# A minibinder along the strand edge of SsrA-binding protein

Let's begin with the surface our binder covers. The target, bacterial SsrA-binding protein, presents an exposed strand edge that leads into a short helix. Beside it lies a patch of leucines and a histidine, bordered by charged side chains. Our 73-residue minibinder lays a strand along that edge and rests its second and third helices on the patch.

Here is the target: MSLAENKKAFFDYQILEKFEAGLELRGFEVKAIRAGKAALAGAYVKIYNNEGWLVGASIHPFQKKNAPQDYDENRSRRLLLHKNEIKHLIGKSREKGLTIVPIKLYNKGGKIKIEIGIARGKTKSDKREKIKQRDSKREINRRLKS

And here is the starting binder: MDLEELMSLSEAEASALKAEVNEEYRERYRDADSSRERREIQREYEEIQELFEEHPEGKDFVYPYFPDDDDDE

Backbone model:
Amino acid sequence: MSLAENKKAFFDYQILEKFEAGLELRGFEVKAIRAGKAALAGAYVKIYNNEGWLVGASIHPFQKKNAPQDYDENRSRRLLLHKNEIKHLIGKSREKGLTIVPIKLYNKGGKIKIEIGIARGKTKSDKREKIKQRDSKREINRRLKS
Amino acid sequence: MDLEELMSLSEAEASALKAEVNEEYRERYRDADSSRERREIQREYEEIQELFEEHPEGKDFVYPYFPDDDDDE
């Protein structure tokens, strides 16, 4: 069951490979994710010092009192991966045109997991075509409403 | 260590202890050579996690949530 999905990733990228990873979370963040307060749009995965990091994901506290006063909703969070997965991701992150993105957060066996993916940016023509389609619909809608 | 000993620590002391535990288990999980070893590490860690979750400030600690480990992976 999905608790958050990165729909923007499928618009921006072709997903080449997917992996399940663990996450390091504060206790109040777990409740927040289960309450639907997590967002993955625009987030990515960085490998640093042989560790995976989820960067730019947002987790808004379910109750503000449960979070510290200086809590950063967009703080980077460690991913839990074994050494062979880290080596693989390091190799892929060095390839031009590839990035690593979060796909979804989900419950499995009562525990929160994250699916991450190795992704290739879509071509400029693919992006232009999708933008043109959206702009045309918005222009038509604007004319109909006015 | 039991809950009474954990609760005798200040919040800062307990948080620092949890950070040391987290680092140890992150490294052991990352560097394990087999799925069996990773499952044993997870089982050990779950007992520690349950202890810290019982603490009145349990919502404030940091918890690694390791992925499920299958032999077919």

Every structure and binding effect you will meet is computed rather than measured. In each trial, a script makes replacements in the incumbent, the best design so far, and we compare the variant with it.

## The binder's tail and its neighbours

Trial 1 makes F66->H and D68->N in the binder's tail. F66 lies against target L80 and hydrogen-bonds through its backbone to target K113. D68 forms a salt bridge with that lysine and a backbone hydrogen bond to target E20. The pair is predicted to make the binder bind far worse. No reliable pose emerges, and either the more polar ring or the lost charge could be responsible.

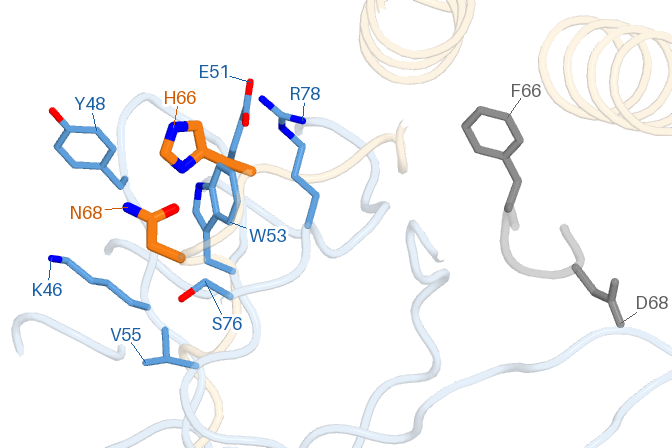
F66->H and D68->N laid onto the earlier pose near target Y48, E51, W53 and R78, with old side chains gray, new ones orange and target residues blue. Each close-up shows one of several predicted models, with close polar atoms joined by dashes; a bond that most other predictions lack is treated as absent in the text.

Trial 2 combines D68->A with Y29->K, where the tyrosine of helix 2 rests on target L81 and H82. In the prediction, these replacements strongly disfavor binding. The binder cannot be placed with any certainty. Alanine cannot form a salt bridge and lysine is a poor substitute for a flat ring, so we have two suspects.

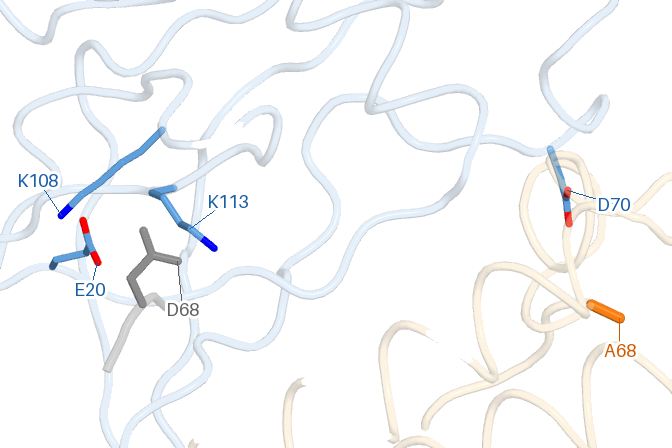
D68->A laid onto the earlier pose, with target E20, K108 and K113.

Trial 3 pairs D68->Q with Y63->I. Y63, in the binder's strand, pairs its backbone with target L25 and covers target G27. The variant's affinity is estimated to be far lower than the incumbent's, and again there is no trustworthy pose. Glycine leaves a flat spot that may suit a ring better than a branched chain, but the charge at position 68 has gone too.

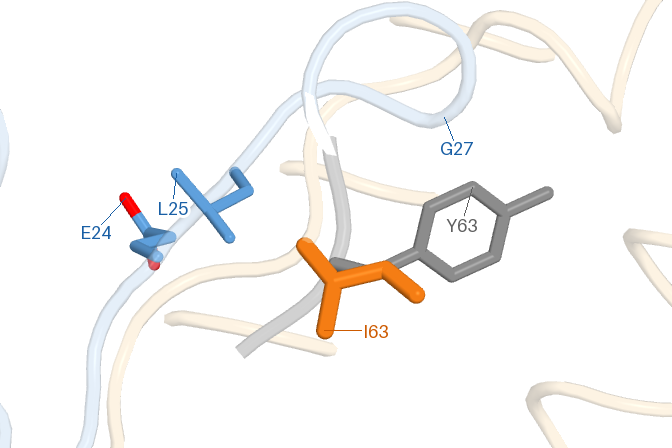
Y63->I laid onto the earlier pose, with target E24, L25 and G27.

## Helix 2, the strand and the loop leading into it

Trial 4 makes Y29->W, over target L81 and H82, and K59->D, in a loop whose backbone hydrogen-bonds to target G27 and F28. Grafting these onto the incumbent improves its predicted grip. The tryptophan now reaches target L80 as well. The aspartate keeps the backbone bonds, nestles against target F28 and K31, and forms a salt bridge with K31. A broader ring and a complementary charge could both help, and we carry both forward.

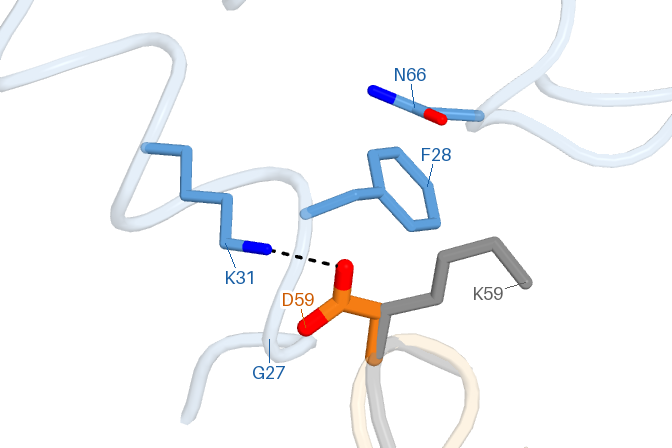
K59->D, with target G27, F28, K31 and N66.

Trial 5 tries W29->G and Y63->A, at the rings covering target L80 to H82 and target G27, respectively. This variant's computed binding is far weaker than the incumbent's. We get no dependable pose. Much buried surface is probably lost, and glycine may also destabilize the helix.

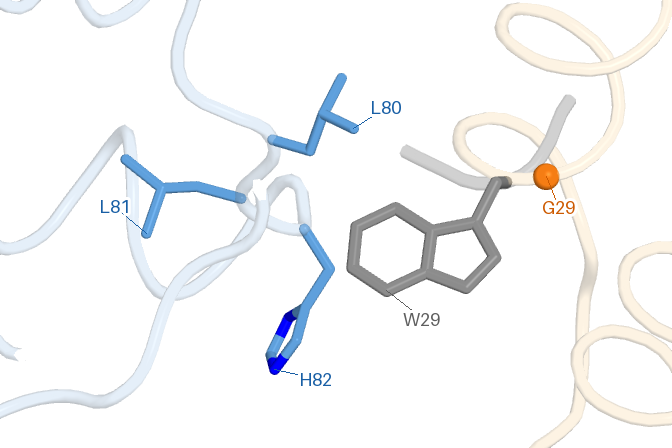
W29->G laid onto the earlier pose, with target L80, L81 and H82.

Trial 6 is a single replacement, Y65->P. This strand tyrosine pairs its backbone with target L23 and leans on target L25 and V30. The modeled complex suggests that proline greatly loosens binding, with no settled pose. Proline has no amide hydrogen to donate, so it likely disrupts the strand pairing while also removing the ring.

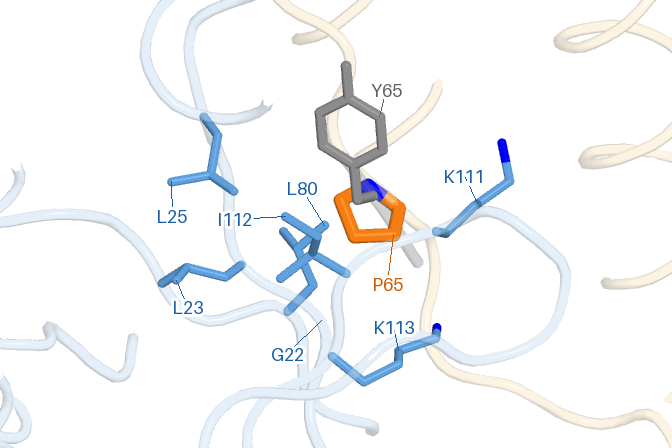
Y65->P, with target L23, L25 and I112.

Trial 7 makes D59->S and D68->W, at aspartates that form salt bridges with target K31 and K113, respectively. Together they are predicted to make the binder bind far worse. Serine retains only the backbone bonds, and tryptophan merely grazes target K111 and K113. Binder E46 also loses its salt bridge to K111. I infer that these lysines favor acidic partners, though we cannot apportion the loss.

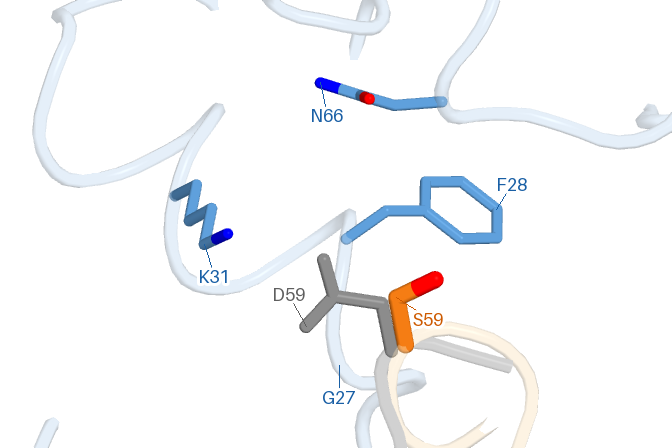
D59->S, with target G27, F28, K31 and N66.

Trial 8 brings A12->E and D60->E. A12, in helix 2, has no consistent contact with the target, while loop residue D60 only brushes target R26, F28 and N66. The pair is predicted to favor binding. E12 stays clear of the target, and the longer E60 reaches target P68. Binder D31 also takes over from D33 in the salt bridge to target K83. Extra reach may help, but the contacts do not settle the cause. Both replacements join the incumbent.

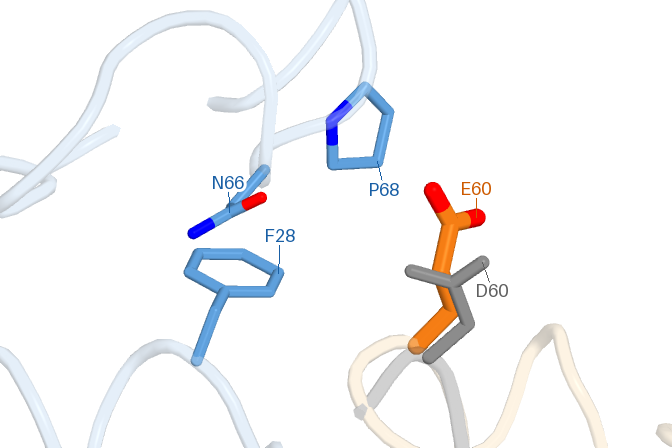
D60->E, with target F28, N66 and P68.

## Around the target's leucine and histidine patch

Trial 9 tests F66->K alone, at the ring lying against target L80. The variant's affinity is estimated to be far below the incumbent's, and no credible pose appears. Presumably this leucine needs nonpolar cover, and a positive charge sits badly near the target's lysines.

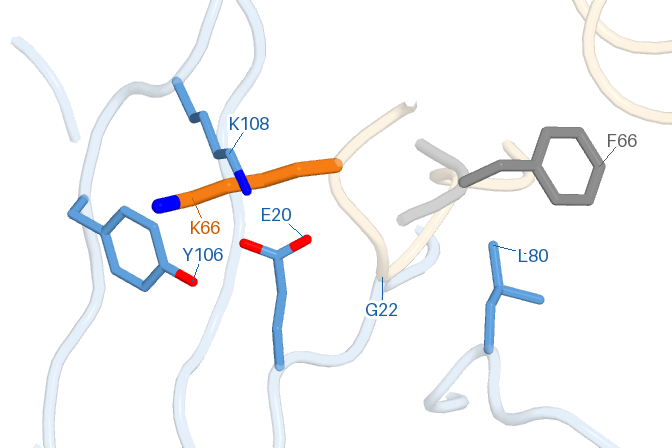
F66->K laid onto the earlier pose, with target L80, Y106 and K108.

Trial 10 makes F66->Y at that same ring, along with R26->H in helix 2. Binder R26 forms a salt bridge with target E24 and lies against target L80 and the like-charged R78. Grafting on this pair leaves the predicted grip about the same, so the incumbent stays. Tyrosine preserves the phenylalanine's contacts, suggesting that a six-membered aromatic ring is what counts. Histidine gives up the salt bridge but hydrogen-bonds to target E51, while binder E23 pairs with target R78. These exchanges may roughly cancel.

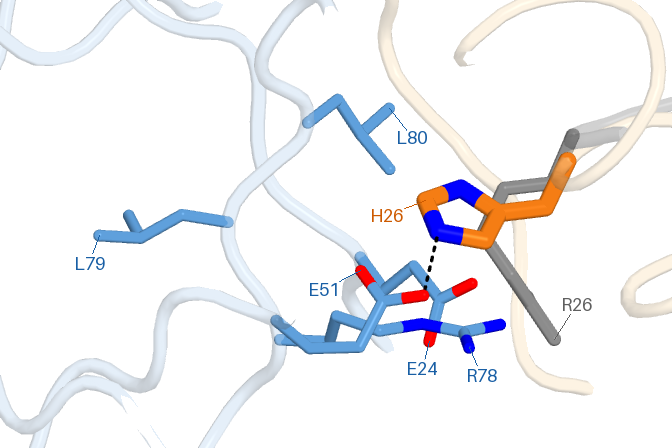
R26->H, with target E24, E51, R78 and L80.

Trial 11 combines W29->F, over target L80 to H82, with P64->N, at a strand proline that only skims target L23, E24 and L80. Here the computed binding is weaker than the incumbent's. Phenylalanine keeps L81 and H82 but no longer reaches L80, which the asparagine now touches. A smaller ring and a polar amide beside leucine are both plausible costs.

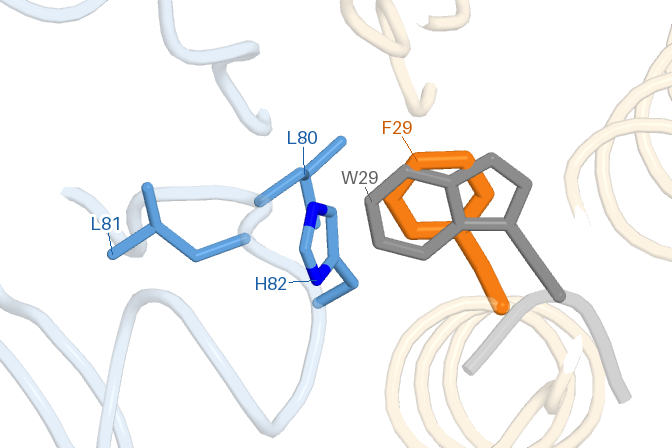
W29->F, with target L80, L81 and H82.

Trial 12 makes R30->H and Y63->M. R30, in helix 2, forms a salt bridge with target E51, hydrogen-bonds to the backbone of target L81 and lies along target K83. Y63 covers target G27. The modeled complex suggests much looser binding. Histidine hardly reaches the target, and methionine keeps the strand pairing but leaves G27 uncovered. Both the arginine's reach and the tyrosine's flat face may matter.

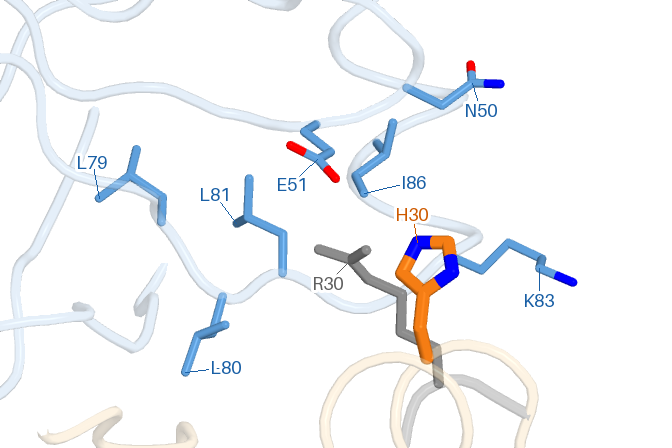
R30->H, with target E51, L81, K83 and I86.

## Along the paired strands

Trial 13 is Y65->N alone. In the incumbent, the tyrosine pairs with target L23 and rests on target L25, V30 and K111. The replacement is predicted to make the binder bind worse. Asparagine preserves the pairing and adds a hydrogen bond to the L23 backbone, yet the ring's packing disappears. Together with the proline result, this suggests that backbone and ring both contribute.

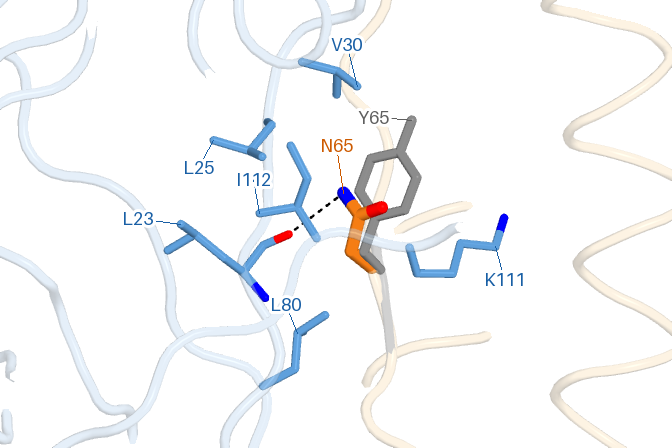
Y65->N, with target L23, L25, V30 and K111.

Trial 14 is F61->Q, just before the strand, where the binder's backbone hydrogen-bonds to target G27. This replacement strongly disfavors binding in the prediction. The bond is gone, and glutamine makes only glancing contact with target L25 and R26. Why should a side chain control a backbone bond? Perhaps the ring holds the binder's loop in shape, though the contacts alone cannot tell us.

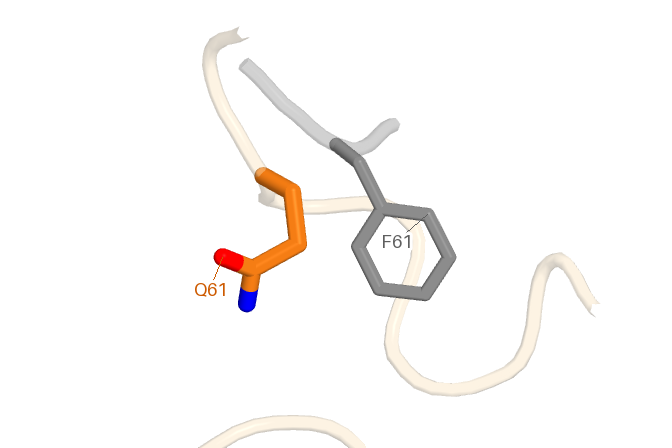
F61->Q, with no target residue close enough to be drawn.

Trial 15 pairs R38->K, where helix 3 meets target H82, with P64->Y, at the proline lightly touching target L23, E24 and L80. The variant's affinity is estimated to be lower than the incumbent's. Lysine still meets H82, and tyrosine lies against E24 and L80, hydrogen-bonding to E24. Meanwhile binder R26 shifts its salt bridge from E24 to target E51. The bulky ring may crowd this spot, but the lysine could share the blame.

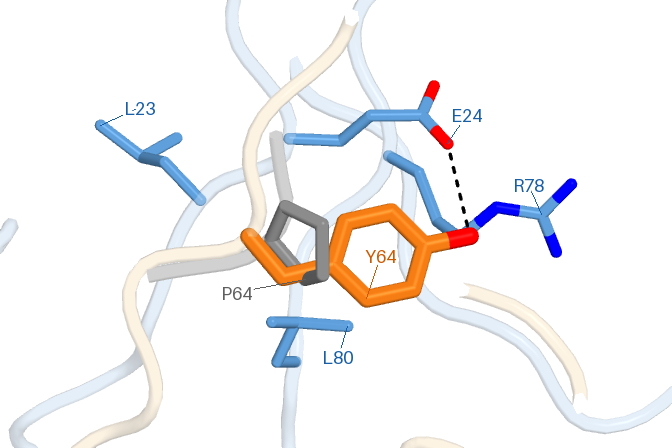
P64->Y, with target L23, E24, R78 and L80.

Trial 16 makes P64->I alone, at that same lightly engaged proline. Grafting it onto the incumbent improves the predicted grip, and we keep it. Isoleucine settles against target E24 and L80, although binder R26 loses touch with L80. Asparagine and tyrosine also reached that leucine, so contact alone seems insufficient. A medium-sized, nonpolar side chain that favors strands is the likely advantage.

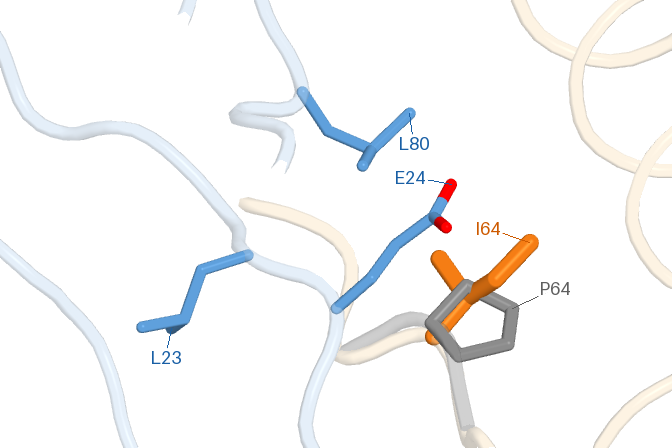
P64->I, with target L23, E24 and L80.

## What this surface asks of a binder

The best design overall carries A12->E, Y29->W, K59->D, D60->E and P64->I. It is predicted to bind far better than the starting design, with a confidently modeled interface.

Here is its sequence: MDLEELMSLSEEEASALKAEVNEEYRERWRDADSSRERREIQREYEEIQELFEEHPEGDEFVYIYFPDDDDDE

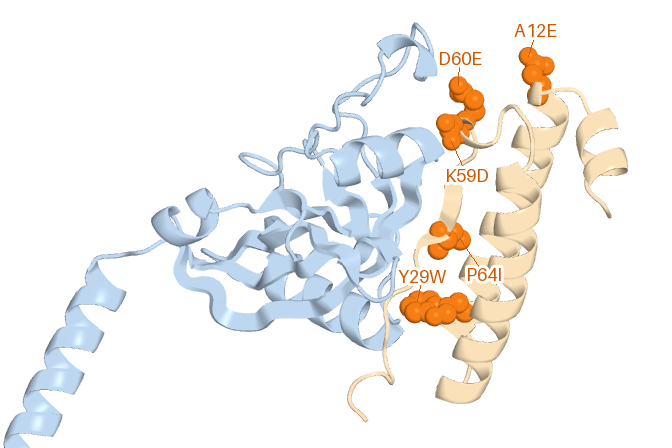
The whole final complex, with the target pale blue, the binder pale orange and side chains that differ from the start as orange spheres.

So what do the predictions favor? First, they favor continuous backbone pairing, from binder positions 59, 61, 63 and 65 to the target's stretch from L23 to F28. Single replacements support keeping F61 and Y65, while the case for Y63 over target G27 rests on combined ones.

Second, they favor nonpolar cover for target L80: isoleucine at binder position 64, phenylalanine or tyrosine at 66, and probably tryptophan at 29, which also spans target L81 and H82.

Third, they favor matched charges around the rim, with binder D59 facing target K31, binder D68 facing target K108 and K113, and binder R30 reaching target E51. Every variant lacking D68 fares far worse, but each carries another replacement, so this advice is less certain.

The choices to avoid, by these predictions, are proline at binder position 65, lysine at 66, and small or polar substitutes for the rings at 61 and 65, and probably at 29 and 63 as well.